# Minibinder variants against a Chromatiaceae sulfate transporter

The target was a sulfate transporter from Chromatiaceae, possibly a single domain of it.

Target sequence: MKARLIATGQRDARVEGPLDFDTVGPLLAAGEALLRRPGALRIDLGGVSAANSAGLALLLEWMDIARSRRITLSYLHLPESLRRIAAFSNLEALLPVEEVR

Starting binder: PTLREMVEAKMDEILGGMKPENARDLRPILDVFIDNVMVYVARHGDNTPADHAQVVDLADEVGKMYQFLFLRARARAQ

Predicted complex (target, then binder):
Amino acid sequence: MKARLIATGQRDARVEGPLDFDTVGPLLAAGEALLRRPGALRIDLGGVSAANSAGLALLLEWMDIARSRRITLSYLHLPESLRRIAAFSNLEALLPVEEVR
Amino acid sequence: PTLREMVEAKMDEILGGMKPENARDLRPILDVFIDNVMVYVARHGDNTPADHAQVVDLADEVGKMYQFLFLRARARAQ
Repeated sequence: MKARLIATGQRDARVEGPLDFDTVGPLLAAGEALLRRPGALRIDLGGVSAANSAGLALLLEWMDIARSRRITLSYLHLPESLRRIAAFSNLEALLPVEEVR
Repeated sequence: PTLREMVEAKMDEILGGMKPENARDLRPILDVFIDNVMVYVARHGDNTPADHAQVVDLADEVGKMYQFLFLRARARAQ
């Protein structure tokens, strides 16, 4: 099964599919292309069907790219599996998770 | 073996599959991660053998994440 990053608006994108070490490579490139636009980007993770530590790797790499380019990046609907992995790794506080109201 | 020793063994396996210079540079990062695992387990209070097996499996997964990120950073620096 493939994973996709879909632009859903000017400053919005959505991830769909499974996140593992086989699927995150193309997503890194896709996100880097979106992170060329000035301003902010919100990435909705509600479509992630499954995730392991490769998913956390992806989120961290996108954050590093965004920081180096002074782009405000935030994540929506962080899957509980990734939240647990981040907590286990003592990295949870680093993730720019936006509260959904 | 202790939980820490089991986690250390998994990290040694990851490092053992790497070129020596990369393993040397990644090792201190994994050492900090091991300390963080021990803090996590202490805070959650789960010390059964089954819980330890789950912790070791999760630590192995995260160790591979650190390896992935490290090698990617090295490749980008070339």

Nothing here was measured in an experiment: all structures and effects on binding are computational predictions.

## Helix 3 and its target partners

Round 1. Leu58→Gln, in binder helix 3, was computed to be favorable and became the incumbent. Both side chains lay against target Phe88, and binder Phe33 gained a contact with target Ser89. Glutamine may suit a partly exposed position, covering the ring while offering a polar tip to water.

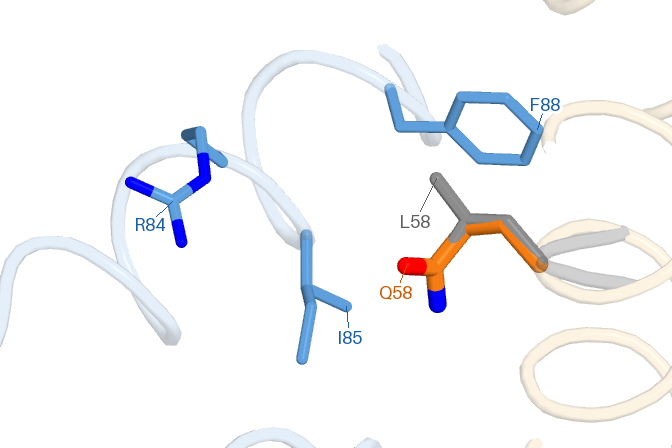
Leu58→Gln beside target Arg84, Ile85 and Phe88, with the old side chain gray, the new one orange and target residues blue. Each close-up shows one of several predicted models, with close polar atoms joined by dashes; the discussion ignores those that don't recur across predictions.

Round 2. Arg76→Leu was strongly disfavored by the calculation. The arginine had formed salt bridges with target Glu61 and Asp64, whereas the variant could not be placed reliably on the target. Leucine cannot pair with these carboxylates, which probably explained the loss.

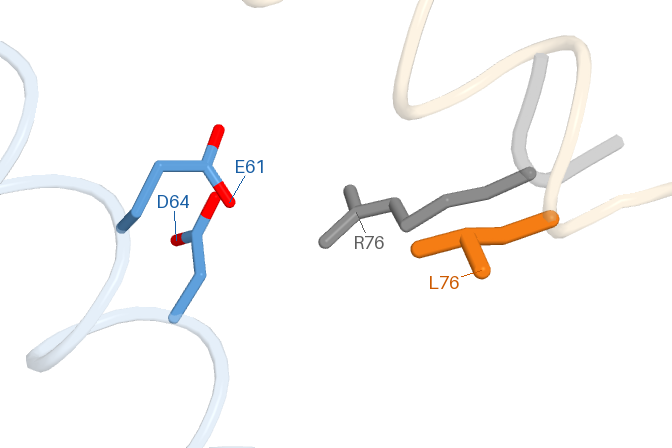
Arg76→Leu with target Glu61 and Asp64.

Round 3. Leu69→Tyr underperformed the incumbent in silico by a wide margin. Leucine had rested against target Ala57 and Glu61; with tyrosine, no dependable binding mode emerged. The long, rigid phenol may have fitted poorly against the target helix.

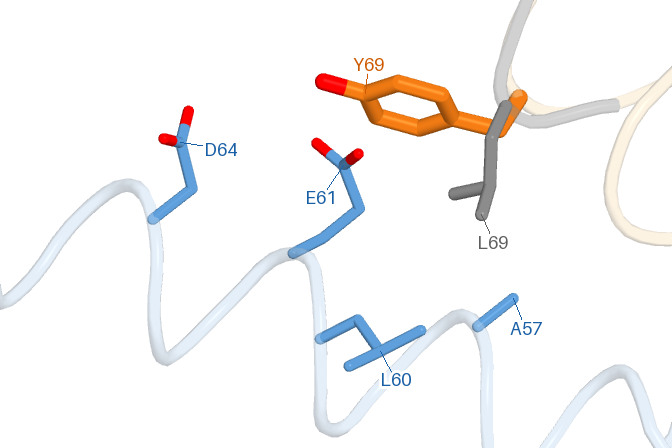
Leu69→Tyr laid onto the earlier design's pose, near target Ala57, Leu60, Glu61 and Asp64.

Round 4. Phe68→Asn/Leu69→Met was computed to be highly unfavorable. Binder Phe68 had contacted target Phe21 and Ala57, and its neighbor Leu69 had met target Ala57 and Glu61. The variant's placement was uncertain. Losing an aromatic ring from a nonpolar patch was a plausible cause, but the edits could not be separated.

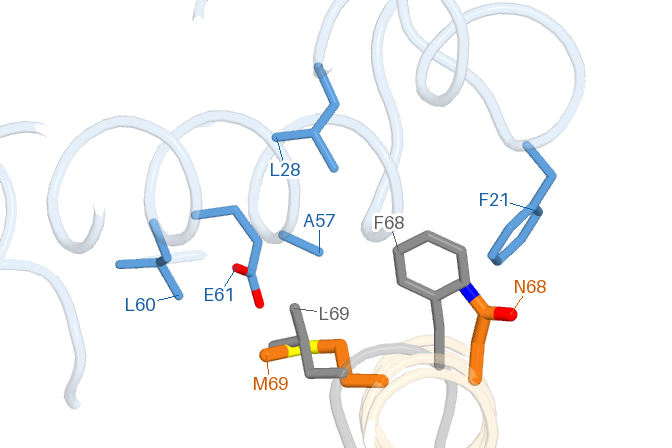
Phe68→Asn/Leu69→Met with target Phe21, Leu28, Ala57, Leu60 and Glu61.

Round 5. The calculation heavily disfavored Gln58→Arg. Glutamine had flanked target Phe88, and arginine yielded no convincing complex. Since a neutral polar residue was accepted here, the added length or positive charge was the likelier problem.

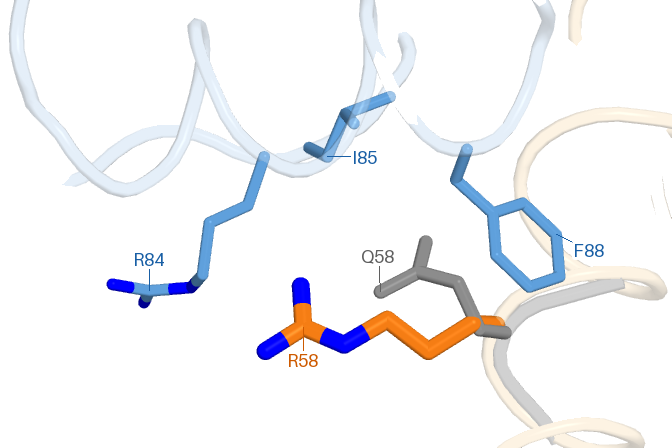
Gln58→Arg superimposed on the earlier pose, with target Arg84, Ile85 and Phe88.

Round 6. Met65→Phe greatly underperformed in silico. Methionine had nestled among target Ser53, Leu56 and Ala57, while the variant found no well-defined position. A flexible, unbranched chain could presumably follow this surface in a way that a ring could not.

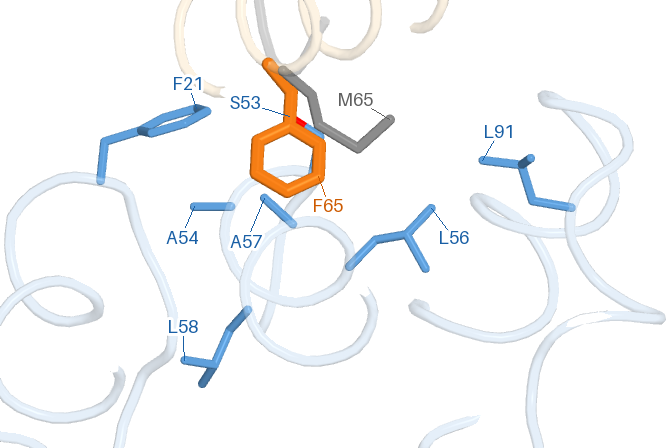
Met65→Phe laid onto the earlier pose, near target Phe21, Ser53, Leu56 and Ala57.

## Helix 2 and the target's Ala87–Asn90 stretch

Round 7. Phe33→Trp, in binder helix 2, was computed to be very unfavorable. Phenylalanine had touched target Phe88 and Ser89, but tryptophan left the docking unresolved. The larger indole may have crowded either the target or the binder's own helices.

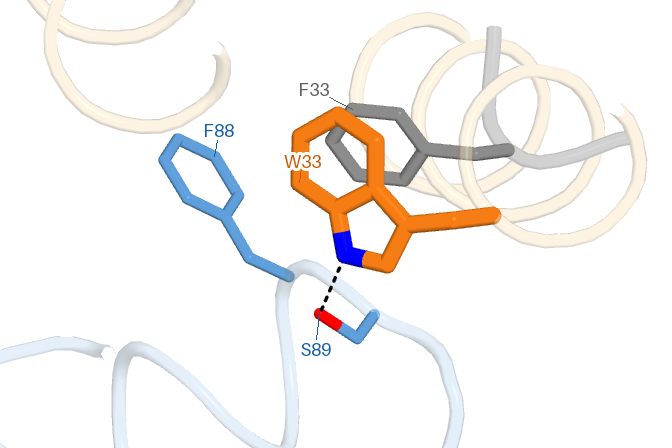
Phe33→Trp with target Phe88 and Ser89.

Round 8. Asn36→His outperformed the incumbent in silico and was carried forward. Asparagine had simply leaned on target Asn90. Histidine kept that contact and hydrogen-bonded to Asn90 and to the backbone of target Ala87 and Phe88, which plausibly accounted for the gain.

Nearby, binder Val62 reached target Ser89, and binder Tyr66 bonded to the Ser89 backbone and touched target Leu91. In exchange, binder Glu61 lost its contact with target Asn52 and its backbone bond to target Ser53, and binder Phe68 left target Phe21.

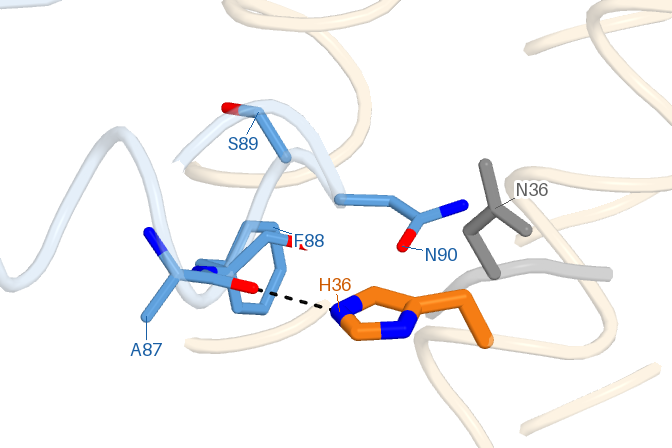
Asn36→His with target Ala87, Phe88, Ser89 and Asn90.

## Helix 3 along the target's Ser53–Glu61 helix

Round 9. Binder Glu61→Asp was favored by the calculation and joined the incumbent. Glutamate had touched and hydrogen-bonded to target Ser53. Aspartate did so too, but also bonded to the serine's backbone, engaged it through its own backbone and contacted target Asn52. The shorter chain probably held the carboxylate well at the start of the target helix, where backbone NH groups tend to lack partners.

Binder Lys64 and Phe68 now both met target Phe21. Binder His36 gained contact with target Ser89 but lost a bond to Asn90, while binder Val62 and Tyr66 drew away from target Ser89 and Leu91, respectively.

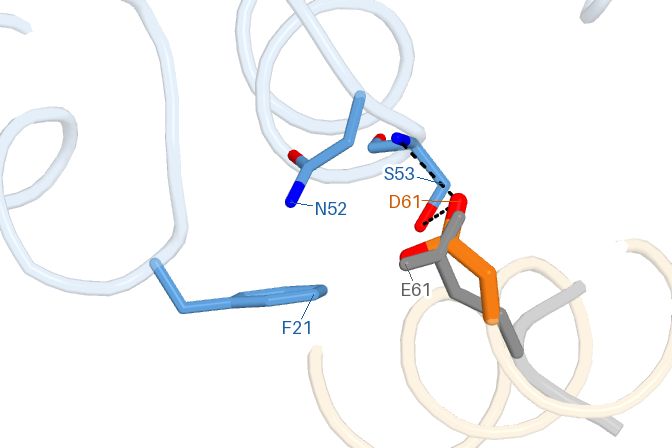
Binder Glu61→Asp with target Phe21, Asn52 and Ser53.

Round 10. Gln54→Glu was computed to be about neutral and was not kept. Neither residue made a lasting contact with the target, so the new charge apparently had little to act on.

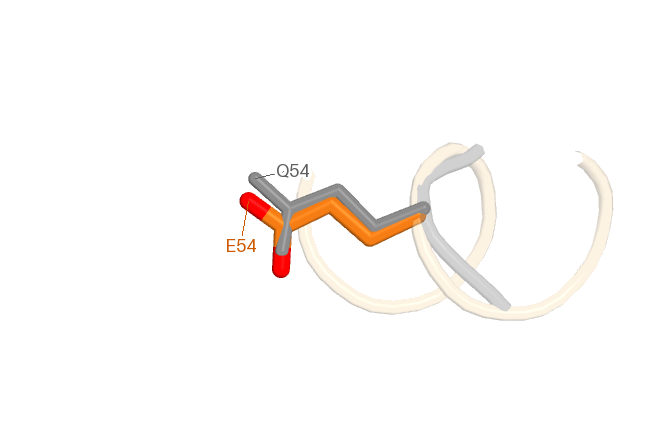
Gln54→Glu, with no target residue close enough to be drawn.

Round 11. Leu69→Phe was sharply disfavored by the calculation. The ring stayed against target Glu61 but traded target Ala57 for Leu60, and binder Phe68 lost target Leu28. Together with the tyrosine result, this suggested that aromatic bulk here disturbed the fit between the helices.

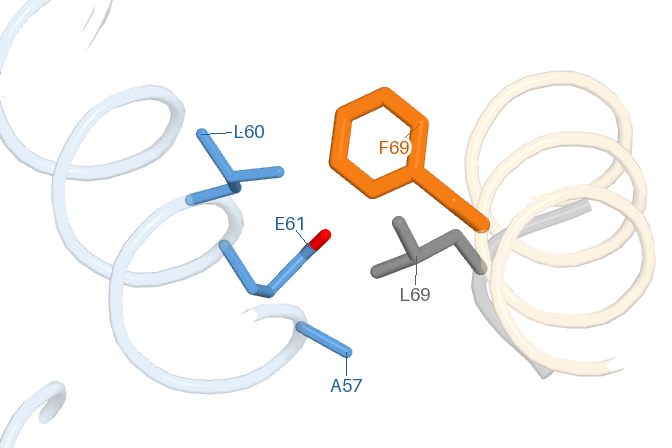
Leu69→Phe with target Ala57, Leu60 and Glu61.

Round 12. Gln58→Met/Leu69→Phe underperformed severely in silico. Methionine preserved the contact with target Phe88, while binder Phe69 again shifted from target Ala57 to Leu60. The phenylalanine edit had been very costly alone, so methionine's effect remained unknown.

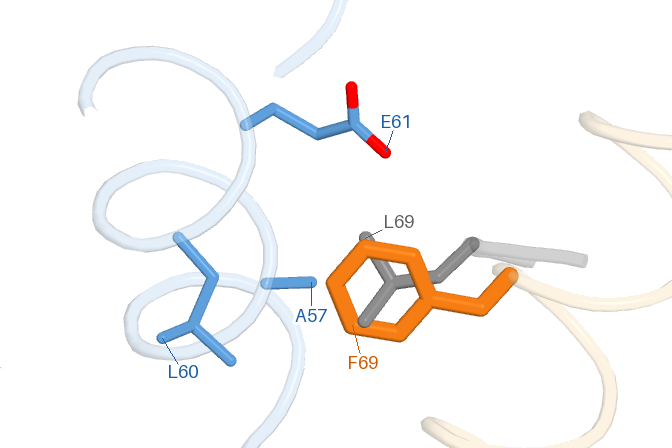
The Leu69→Phe edit of the pair, beside target Ala57, Leu60 and Glu61.

Round 13. Met65→Gln was computed to be strongly unfavorable. Methionine's fit against target Ser53, Leu56 and Ala57 gave way to a complex too uncertain to interpret. Glutamine has a similar reach, but burying its amide on a mostly nonpolar surface was probably costly. With phenylalanine also disfavored, both shape and hydrophobicity seemed to matter.

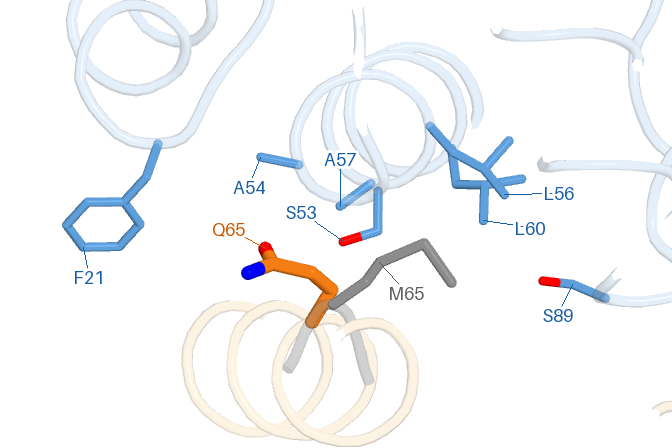
Met65→Gln amid target Phe21, Ser53, Leu56, Ala57 and Leu60.

Round 14. The calculation disfavored Arg72→Lys by a large margin. Lysine still lay against target Leu28 and Glu61 but lacked arginine's salt bridge to that glutamate. Binder Lys64 also lost target Phe21, and binder Phe68 lost target Leu28. Positive charge alone appeared insufficient without the reach and geometry of the guanidinium group.

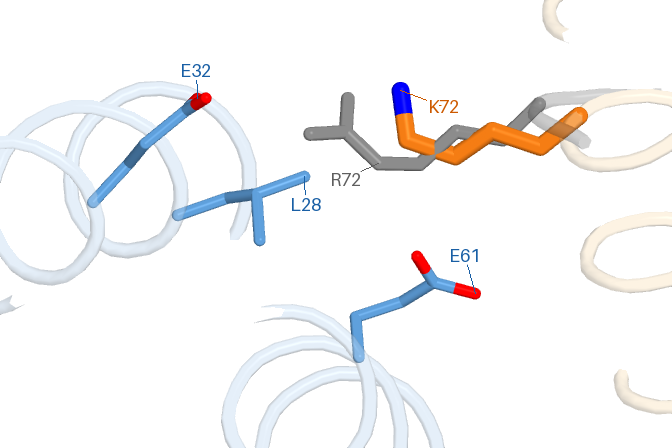
Arg72→Lys with target Leu28, Glu32 and Glu61.

## Around target Phe88

Round 15. His36→Asn/Asp46→Leu outperformed the incumbent in silico, and both edits were retained. Returning to asparagine gave up histidine's bonds to the backbone of target Ala87, Phe88 and Asn90 and its contact with Ser89, leaving only a contact with Asn90. Position 46, in a binder loop, had no persistent target partner before or after. Binder Met65 gained target Leu60.

The contacts did not readily explain the result. Leucine may have acted within the binder, but it was never tested alone.

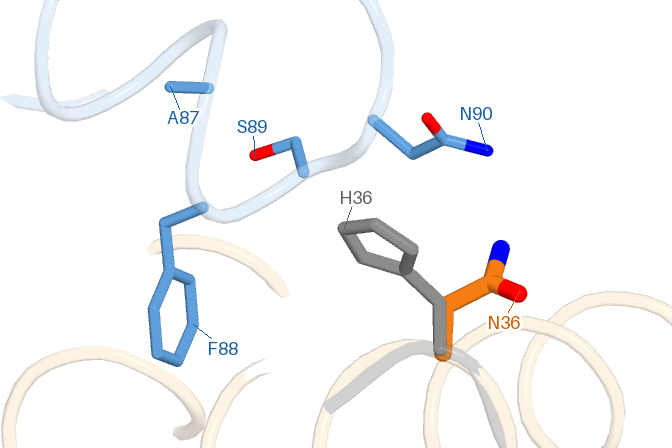
His36→Asn with target Ala87, Phe88, Ser89 and Asn90.

Round 16. Val37→Ile made essentially no computed difference, and valine stayed. Both branched residues sat against target Phe88, so the extra carbon seemed to be accommodated without benefit.

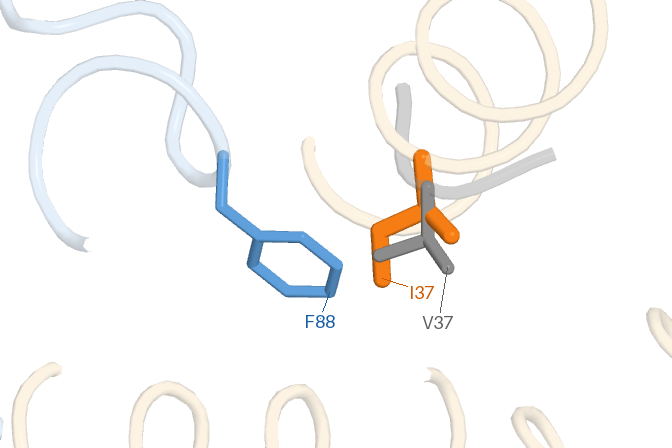
Val37→Ile beside target Phe88.

Round 17. Tyr66→Asn was computed to be highly unfavorable. Tyrosine had only grazed target Ser89 and Leu91; asparagine kept no stable contact, and binder Met65 lost target Leu60. So large an effect hinted that the ring supported neighboring side chains or the binder's fold.

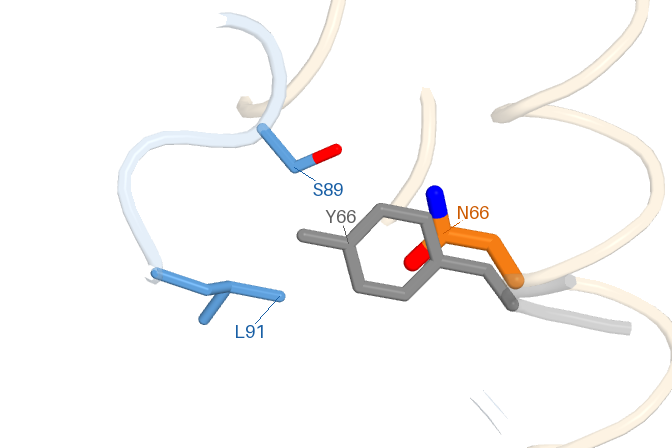
Tyr66→Asn with target Ser89 and Leu91.

Round 18. Gln58→Phe greatly underperformed the incumbent in silico. Both residues touched target Phe88, so the contacts offered no explanation. Glutamine's advantage over leucine, arginine and phenylalanine was consistent with a preference for a neutral, polar side chain of moderate size.

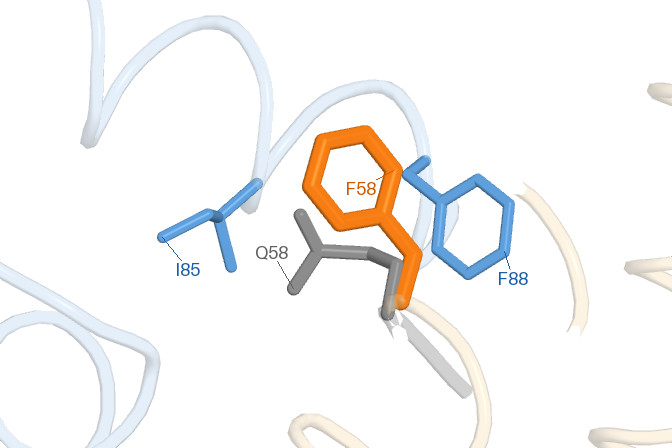
Gln58→Phe with target Ile85 and Phe88.

Round 19. Asn36→Ser/Tyr40→Thr was strongly disfavored by the calculation. Serine hydrogen-bonded to target Asn90, which asparagine had only touched, but threonine lost tyrosine's contacts with target Ala87 and Phe88. Binder Val55 also left Phe88, and binder Met65 left target Leu60. Opening the pocket around Phe88 was a likely cause, although neither edit was isolated.

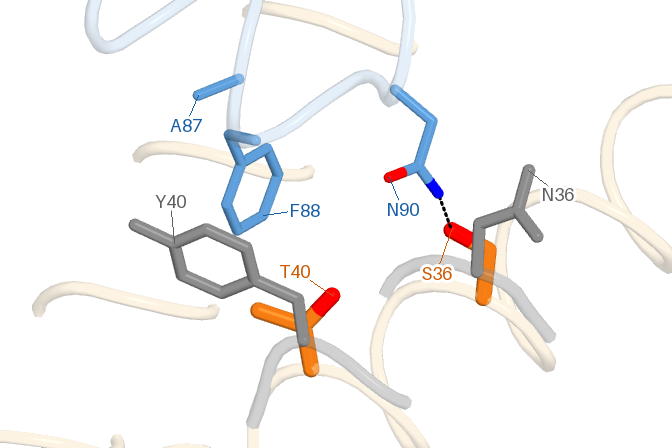
Asn36→Ser/Tyr40→Thr with target Ala87, Phe88 and Asn90.

## The whole interface

The best design came from round 15 and far outperformed the start in silico. It carried Asp46→Leu/Leu58→Gln/Glu61→Asp, with position 36 back at asparagine, and its interface was predicted with confidence.

Final binder: PTLREMVEAKMDEILGGMKPENARDLRPILDVFIDNVMVYVARHGLNTPADHAQVVDQADDVGKMYQFLFLRARARAQ

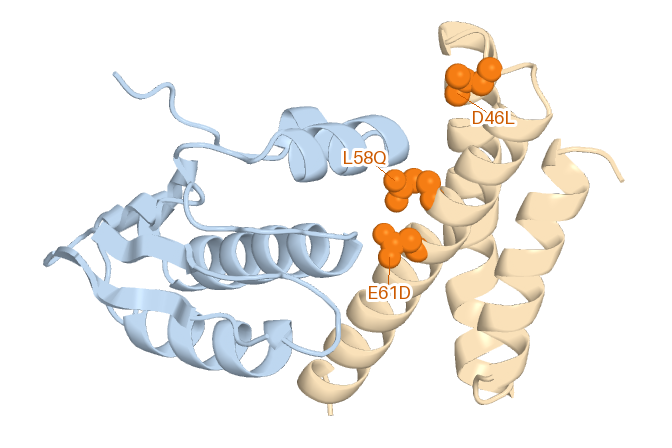
The final complex, with the target pale blue, the binder pale orange and side chains that differ from the start as orange spheres.

The predictions favored a binder that enclosed target Phe88 with aromatic Phe33 and Tyr40, small nonpolar Val37, Val55, Ala59 and Val62, and neutral, polar Gln58. Binder position 36 accepted asparagine or histidine against target Asn90. Histidine did better as a single edit, while asparagine accompanied Leu46 in the best design.

Along helix 3, the calculations preferred a short acid, Asp61, at target Ser53, and flexible, nonpolar Met65 against target Leu56, Ala57 and Leu60. Aromatic binder Phe68 covered target Phe21 and Leu28, and aliphatic Leu69 met target Ala57. Arginine was favored at binder position 72, paired with target Glu61, and at 76, although the latter's salt bridges were not among the final contacts.

The changes to avoid, by these predictions, were larger rings at binder positions 33, 58, 65 and 69, arginine at 58, amides at 65 or 66, lysine at 72 and leucine at 76. Removing the rings at 40 and 68 also looked risky, though each was tested only alongside another edit.